Client: My target is a phosphoglycolate phosphatase from Pseudomonadota: MTMLRPKAVLFDLDGTLIDTAPEFIEIGHTLRTEAGLPPISSDIIRHSVSQGAVGMVQSAMEIGVDDPELEHWRGRFLALYEEKLGHRSTPYPGLPDLVGVLGKAGIPWGVVTNKLARFALPLMDKMGFVPVAGAIVTPDHVTHAKPHPEAVTLACHQLNCDPERDAVCRGPSAGY

The starting minibinder is: MYRTVRIKLTKKEARENIELFESAAEARERGETVIVIKEPYEYLALAALINGGEVEIPMSDEEVEEFLRRRR

In silico complex, binder last:
């Protein structure tokens, strides 16, 4: 007996649908090696994943937002990520089974992410999610990224849902 | 190697999670909700609620270690 039947389900991508942290940790260590820096704790990089590429580079390289090398290392980070996209990333355990259950139950689902389309779409495809996800909304699809409601609203429209009735009851933004 | 991890919600936990998902969701007048999953492993409670209060998930040893580490 089903205890809950939602109209639709939306996932964040990094750290929610797909465990991307191991891949980002590997990249952070690679950047330190390229710079000739001593190793740092993987946990430092892990705790910065929610901050995106800029935050992860700042943490991995121990540099501030105004450091003149920031854009160089951010560029290296993204190049390394693109080179072997998804090679250390996996869906969280049981998620492929869950989205299969959602499909069989006629419950549409999708992704709303601050990850750019050029990384998000191939990653989702590699993990087997592209044909079955009803919406994949990235910053490329909106004017305002999360936590602004535009991306969620667009995803709801693409899934044939009406978000207009609710007070916004979302929890705090996922570690921006 | 994979092992089976069982997630089973008590009646109290199921009620609490339903309330949590519904309070965080966009709801319609007729009780329709859009659930937004934002946190790691939050989907396990959803999976259990859809399947009558429990779900069994195959996990590798490494996945089990990560799952237990993140439950704090």
């Amino acid at each position: 007996m089903t205890m809950l039947r939602p109209k639709a389900v939306l996932f964040d991508l990094d750290g929610t649908l797909i465990d991307t942290a191991p891949e980002f940790i590997e990249i952070g260590h690679t950047l330190r090696t390229e710079a000739g820096l001593p190793p740092i704790s993987s946990d430092i990089i892990r705790h910065s994943v929610s901050q995106g590429a800029v935050g992860m580079v700042q943490s991995a390289m121990e540099i501030g937002v105004d450091d003149p090398e920031l854009e160089h290392w951010r560029g290296r980070f993204l190049a390394l990520y693109e080179e072997k996209l998804g090679h250390r990333s996996t869906p969280y355990p049981g998620l492929p089974d869950l989205v299969g259950v959602l499909g069989k139950a006629g419950i549409p689902w999708g992704v709303v992410t601050n990850k750019l389309a050029r990384f998000a779409l191939p990653l989702m495809d590699k993990m087997g999610f592209v044909p079955v996800a009803g919406a994949i909304v990235t910053p490329d699809h909106v004017t305002h990224a999360k936590p602004h409601p535009e991306a969620v609203t667009l995803a709801c429209h693409q899934l044939n849902c009406d978000p207009e009735r609710d007070a916004v009851c979302r929890g705090p933004s996922a570690g921006y | 190697m994979y092992r089976t991890v069982r997630i089973k919600l008590t009646k109290k936990e199921a009620r609490e999670n339903i309330e949590l998902f519904e309070s965080a969701a966009e709801a319609r007048e007729r009780g329709e909700t859009v659930i937004v999953i934002k946190e790691p492993y939050e989907y396990l409670a959803l999976a259990a609620l859809i399947n009558g209060g429990e779900v069994e998930i195959p996990m590798s040893d490494e996945e089990v270690e990560e799952f237990l580490r993140r439950r704090r």

How does it sit?

Consultant: Its strand around Thr33 to Ile37 pairs through backbone hydrogen bonds with target Lys7, Ala8, Leu10 and Asp12. Its second helix rests against target Val9 and the stretch from Tyr92 to Leu98. All structures and outcomes here are computed, with no experiments behind them.

Client: Binder Glu29 has no lasting target contact. How is Glu29Asp predicted to rate: helps, hurts, or neutral?

Consultant: It helps, and becomes the running best. The shorter Asp29 also lacks a steady partner, and binder Val34 loses contact with target Cys161, so the contacts don't explain the gain.

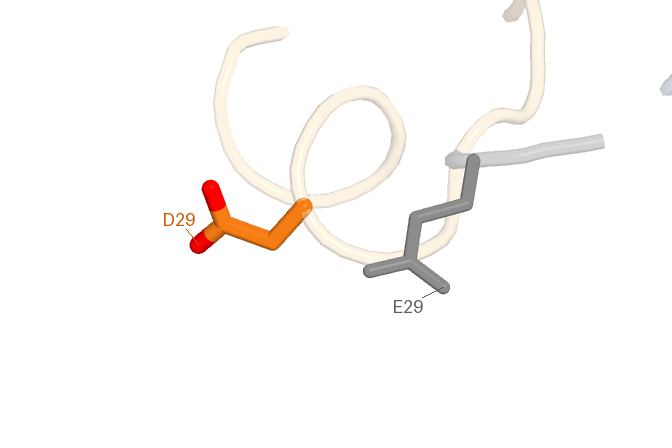
Glu29Asp is shown with the old side chain gray and the new orange; target residues, otherwise blue, are too distant to appear. Each close-up shows one of several predicted models, with close polar atoms joined by dashes; the description keeps to bonds found in a majority of the models.

Client: Binder Ile37 pairs with target Leu10 and Asp12 and touches Phe11 and Thr16; binder Ala47 meets target Leu98. Is Ile37Val/Ala47Ile expected to keep, gain or lose binding?

Consultant: Likely to lose it, by a large margin. No reliable complex emerges. Valine may leave a gap, or isoleucine may crowd Leu98, but their effects can't be separated.

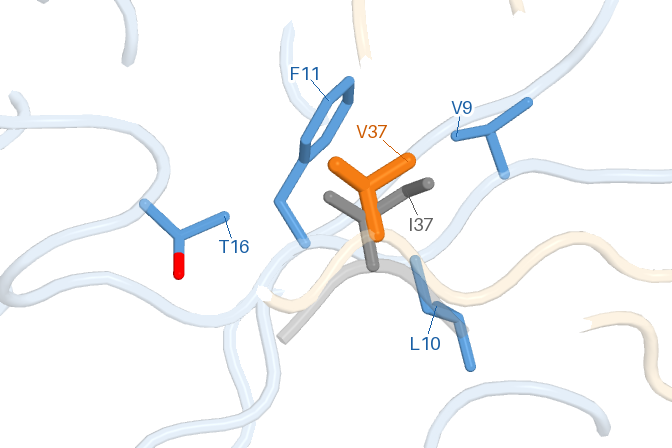
Ile37Val is shown with target Val9, Leu10, Phe11 and Thr16.

Client: Does Ile37Met, alone at that strand position, reduce predicted binding?

Consultant: Yes, sharply, leaving no convincing placement. Methionine is also hydrophobic, so the site probably favors isoleucine's branched shape, which suits strands.

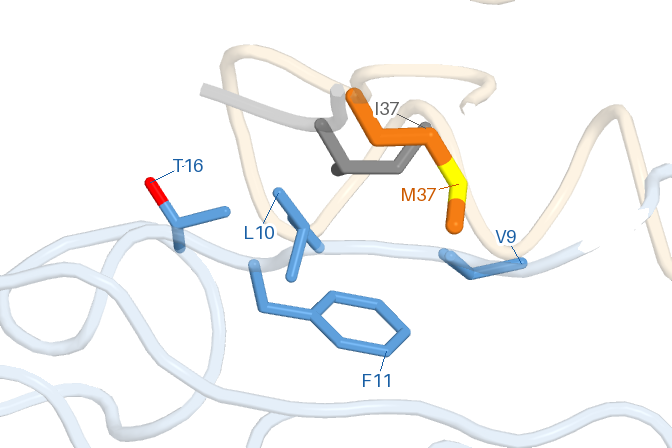
Ile37Met is overlaid on the earlier pose beside target Val9, Leu10, Phe11 and Thr16.

Client: Binder Val34 touches target Ala8, Leu10 and Cys156. Binder Tyr43 touches target Tyr92, Pro93, Leu95 and Leu98, and hydrogen-bonds to Pro93's backbone. How does Val34Leu/Tyr43Phe rate?

Consultant: It hurts predicted binding badly, with no dependable pose. Leucine's extra bulk or the missing hydroxyl could be responsible.

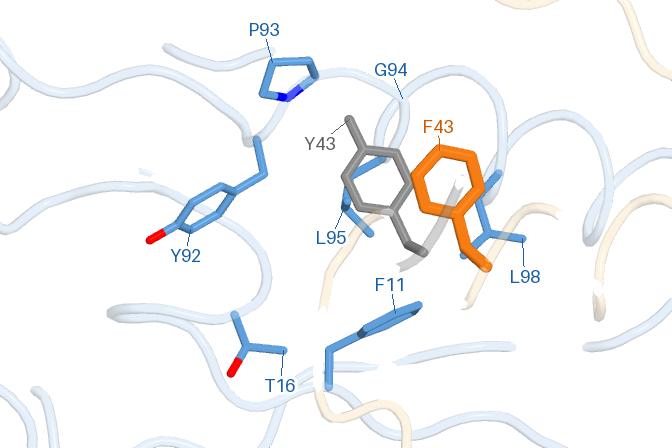
Tyr43Phe is shown with target Tyr92, Pro93, Leu95 and Leu98.

Client: Is Tyr43Phe by itself expected to keep, gain or lose binding?

Consultant: Likely to lose it heavily, again without a credible complex. Only the hydroxyl is removed, suggesting that this version of the binder relies on its bond to target Pro93.

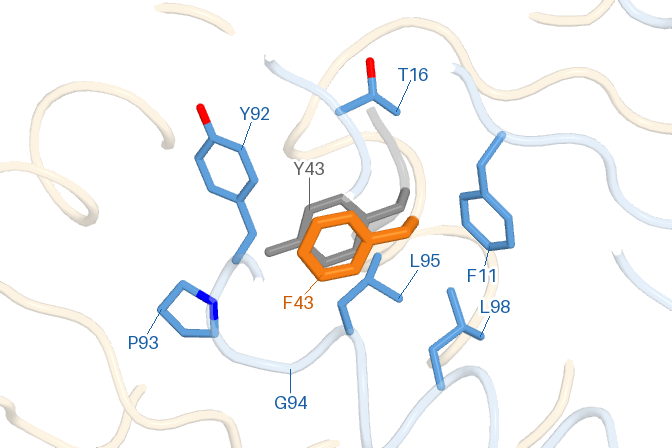
Tyr43Phe appears among target Phe11, Tyr92, Pro93 and Leu98.

Client: Binder Thr33 makes a backbone hydrogen bond with target Lys7. Does Thr33Pro reduce predicted binding?

Consultant: No, it increases it, and joins Asp29 in the running best. The bond survives, as proline's carbonyl can still accept one. Its ring may hold the backbone in a shape ready for pairing.

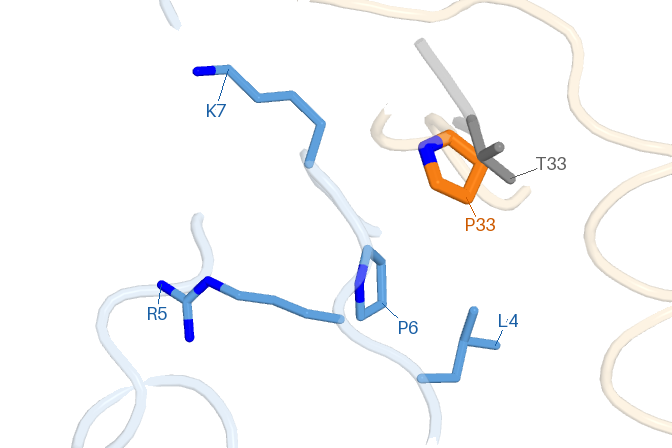
Thr33Pro is shown with target Leu4, Arg5, Pro6 and Lys7.

Client: Binder Arg30 lies near the similarly charged target Arg165, and binder Glu63 rests on target Pro93. Rate Arg30Lys/Glu63Pro: helps, hurts, or neutral?

Consultant: It hurts greatly in the prediction. Neither new residue holds a target contact, and binder Ile18, Pro40 and Tyr41 lose target Leu4, Tyr92 and Pro93, respectively. Proline may disrupt the third helix, though its effect isn't isolated.

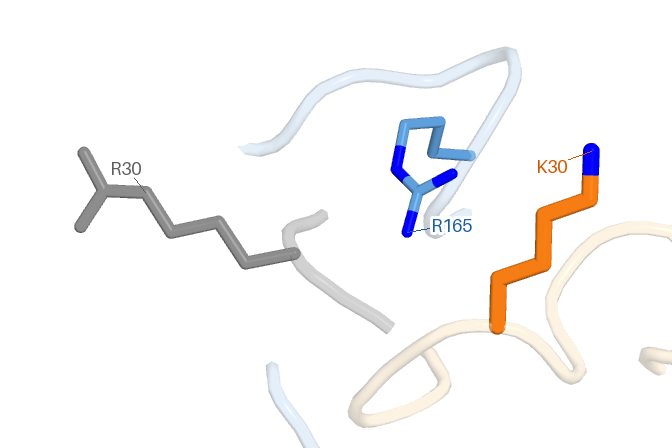
Arg30Lys is shown with target Arg165, the old binder overlaid on the new pose.

Client: Binder Ile18 touches target Met3 and Leu4; binder Ile35 touches target Pro6 and pairs with Ala8 and Leu10. Should Ile18Ala/Ile35Asp keep, gain or lose binding?

Consultant: A large loss is expected, with no trustworthy pose. Both replacements remove hydrophobic surface, and aspartate may bury a charge; either could be to blame.

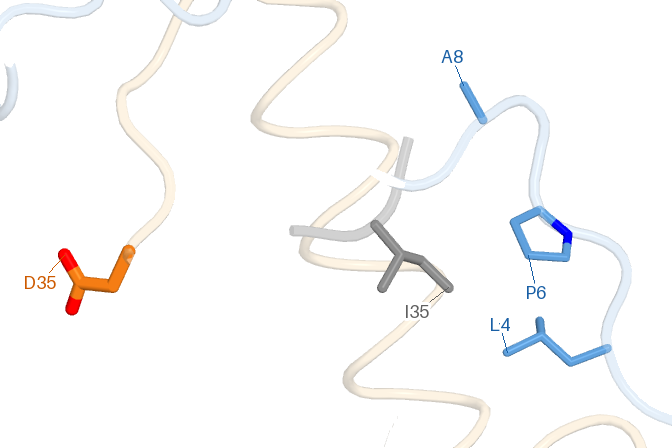
Ile35Asp is overlaid on the earlier pose beside target Leu4, Pro6 and Ala8.

Client: Binder Tyr2 has no stable target partner. Does Tyr2Phe reduce predicted binding?

Consultant: Yes, it reduces it. Phe2 has no partner either, while binder Tyr43 and Ile57 pick up target Gly94 and Asp97, respectively. These contacts leave the decline unexplained.

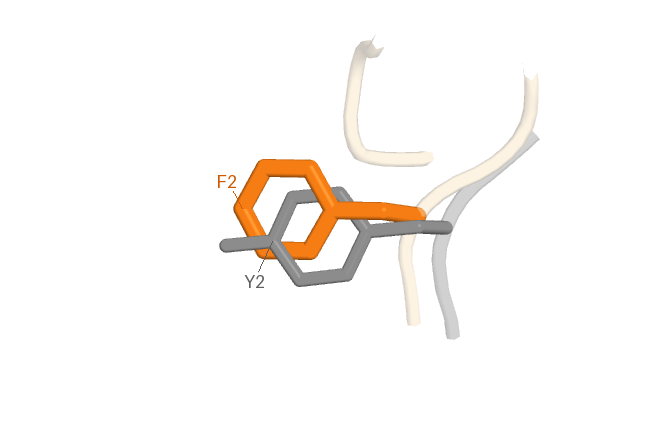
Tyr2Phe is shown with no target residue near enough to draw.

Client: Binder Ile37 belongs to the strand paired with target Leu10 and Asp12. With Pro33 in the binder, how does Ile37Met rate?

Consultant: It again hurts predicted binding severely, and no clear pose forms. Proline apparently can't compensate for losing isoleucine's shape.

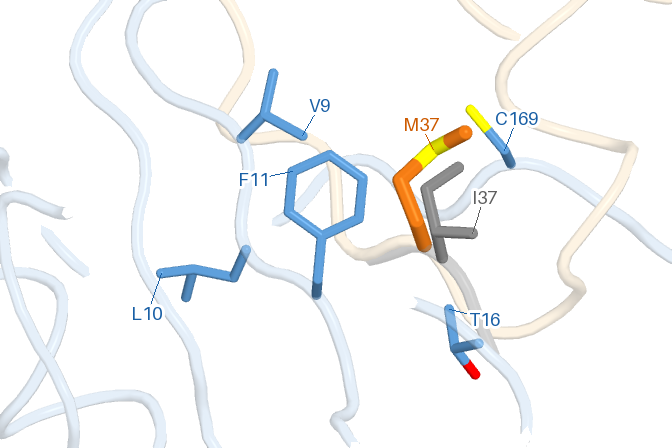
Ile37Met is shown with target Val9, Leu10, Phe11, Thr16 and Cys169.

Client: Binder Pro33 holds the backbone bond to target Lys7. Is Pro33Ser expected to keep, gain or lose binding?

Consultant: Likely to lose a great deal. Serine bonds with the backbones of target Lys7 and Ala8, but the binder shifts. Its Ile18 leaves target Met3 and Leu4, its Asp29 leaves Lys7, and its Arg69 approaches the positive target Arg46. Serine may restrain the backbone less than threonine or proline.

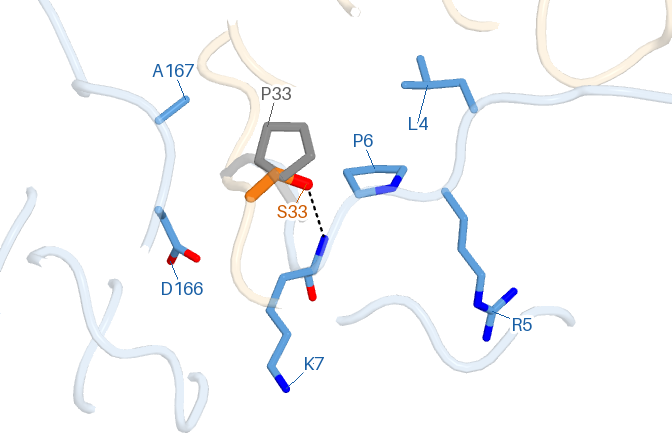
Pro33Ser is shown with target Leu4, Arg5, Pro6 and Lys7.

Client: Binder Arg30 sits near target Arg165, and binder Glu32 leans on target Lys7. Does Arg30Glu/Glu32Arg reduce predicted binding?

Consultant: No, it increases it, and both enter the running best. Glu30 forms a salt bridge with target Lys7. Arg32 lies along target Arg5, Pro6 and Lys7, hydrogen-bonding to the backbones of the first two despite the nearby positive charges. Either replacement could supply the gain.

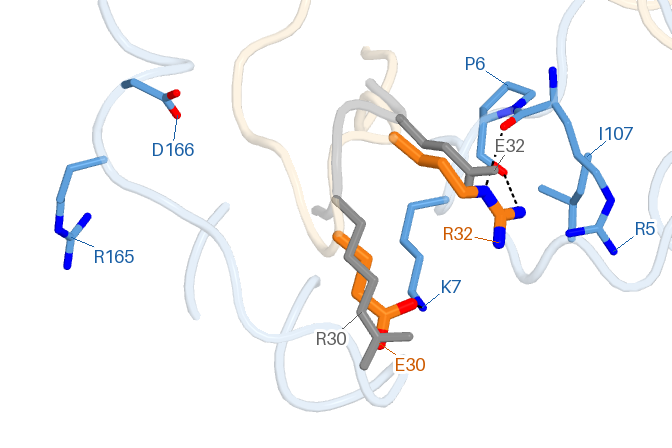
Arg30Glu/Glu32Arg is shown with target Arg5, Pro6, Lys7 and Arg165.

Client: Given those backbone bonds from binder Arg32, does Arg32Met help, hurt, or come out neutral?

Consultant: It is predicted to be about neutral, so arginine stays. Methionine lies against target Leu4, Arg5 and Pro6. The pose shifts, gaining contacts with target Ala174 to Tyr176, while binder Ile18 loses target Met3 and Leu4, and binder Ala27 loses target Pro163. These changes may cancel out.

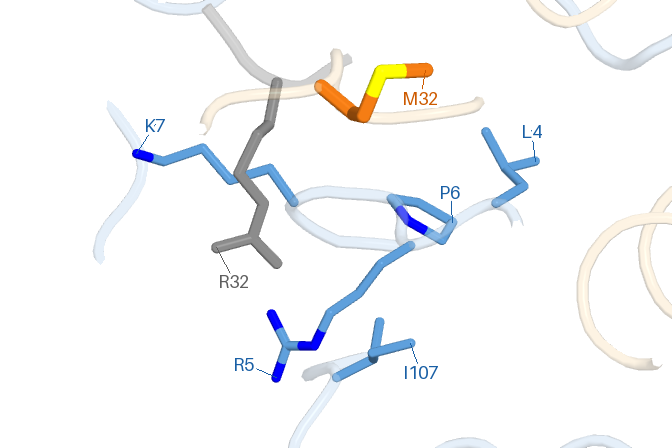
Arg32Met is shown with target Leu4, Arg5, Pro6, Lys7 and Ile107.

Client: Binder Ala27 touches target Pro163. Binder Tyr43 contacts target Tyr92 through Leu95 and Leu98, still bonding to Pro93. Is Ala27Arg/Tyr43Phe expected to keep, gain or lose binding?

Consultant: Likely to gain, and both are carried forward. Arg27 hydrogen-bonds to target Thr153 and the Pro149 backbone, and touches Val152 and Pro163. Phe43 settles among the hydrophobic target residues Phe11, Leu95, Leu98, Val99 and Leu102, while binder Val36 loses target Leu10. Since Tyr43Phe alone hurts in an earlier design, Arg27 or the intervening replacements may permit this arrangement.

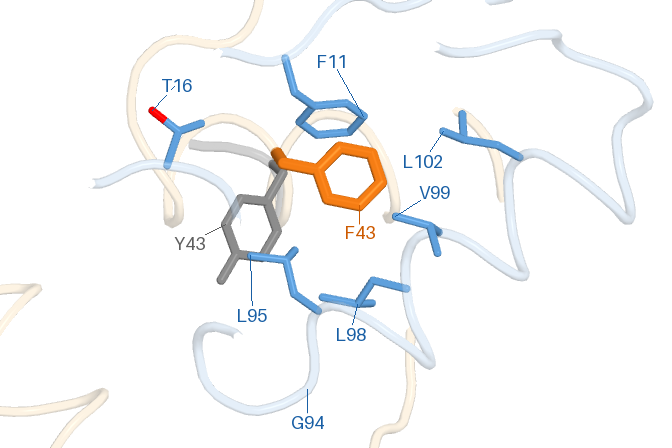
Tyr43Phe is shown with target Phe11, Leu95, Leu98, Val99 and Leu102.

Client: Binder Ile50 touches target Pro6, Val101 and Ile107, and its backbone bonds to Thr2. Does Ile50Ala reduce predicted binding?

Consultant: Yes, drastically, leaving no reliable placement. Alanine is probably too small to fill that hydrophobic patch.

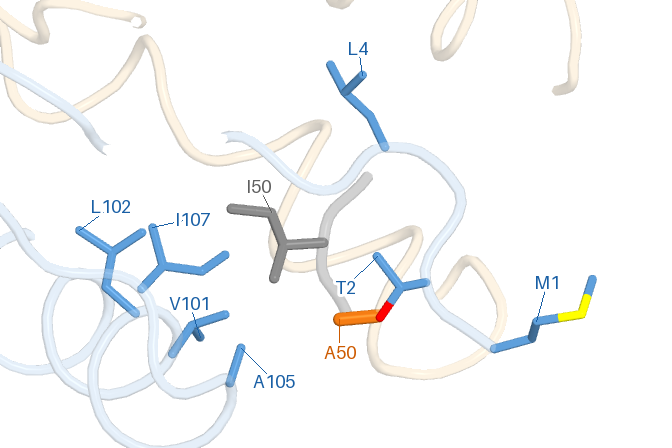
Ile50Ala is overlaid on the earlier pose beside target Thr2, Val101, Leu102 and Ile107.

Client: Binder Arg32 lies along target Arg5 to Lys7, and binder Leu46 meets target Val9. How does Arg32Trp/Leu46Glu rate?

Consultant: It hurts modelled binding greatly, with no convincing complex. Tryptophan may be too bulky, or glutamate may put a charge against nonpolar Val9.

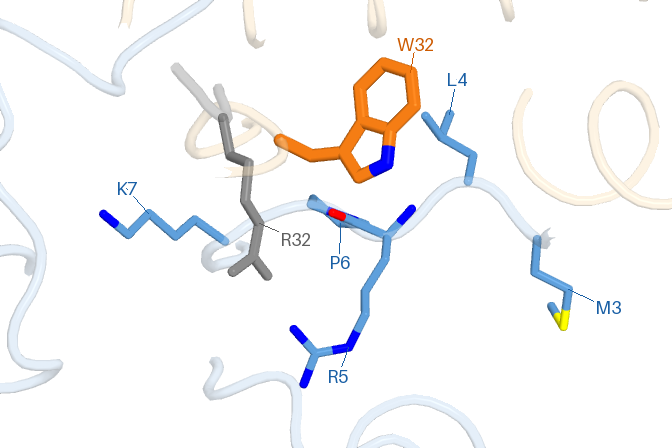
Arg32Trp is shown with target Met3 through Lys7.

Client: At that same site beside target Arg5 to Lys7, is Arg32Leu expected to keep, gain or lose binding?

Consultant: Likely to lose it heavily, with no dependable pose. Lost hydrogen bonds alone can't explain this, since methionine is tolerated. Glutamate, arginine and methionine all begin with a slender, flexible stem, whereas leucine branches earlier and may fit poorly.

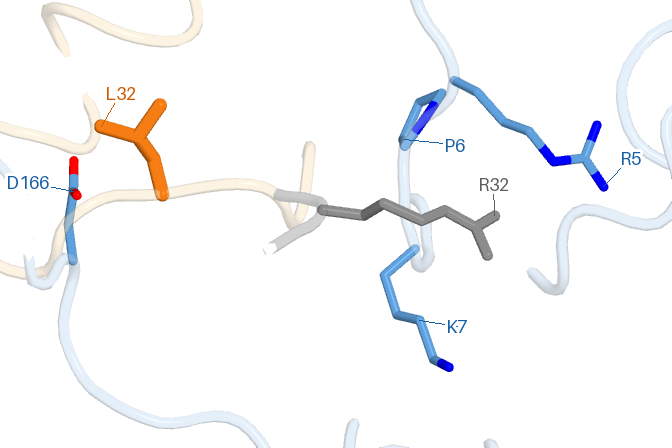
Arg32Leu is overlaid on the earlier pose beside target Arg5, Pro6, Lys7 and Asp166.

Client: Which design is best overall?

Consultant: The variant carrying Ala27Arg/Glu29Asp/Arg30Glu/Glu32Arg/Thr33Pro/Tyr43Phe, whose confidently predicted interface ranks far above the start: MYRTVRIKLTKKEARENIELFESAAERRDEGRPVIVIKEPYEFLALAALINGGEVEIPMSDEEVEEFLRRRR

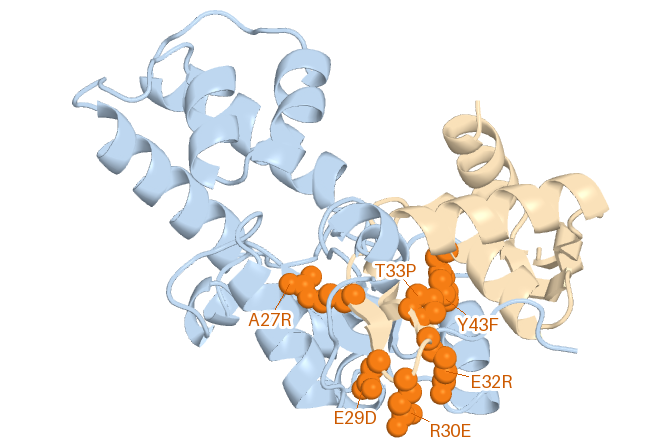
The final complex shows the target in pale blue and the binder in pale orange, with side chains changed from the start as orange spheres.

Client: What does this target want from a binder?

Consultant: The predictions favor a strand paired with target Lys7 to Asp12, with proline at binder position 33 and branched hydrophobic residues at 34, 35 and especially 37. Beside it, binder Phe43, Leu46 and Ile50 cover nonpolar target surface, though phenylalanine is favored only in combination with other replacements.

Around that core, the favored design has polar partners: binder Arg27 reaching target Thr153, binder Glu30 facing target Lys7, and a long, flexible side chain at binder position 32, where methionine does about as well as arginine.

In the binder, the predictions argue against Leu32, Ser33, Met37, Ala50 and, less strongly, Phe2. Acidic residues at 35 or 46 and proline at 63 also look risky, although each appears only alongside another replacement.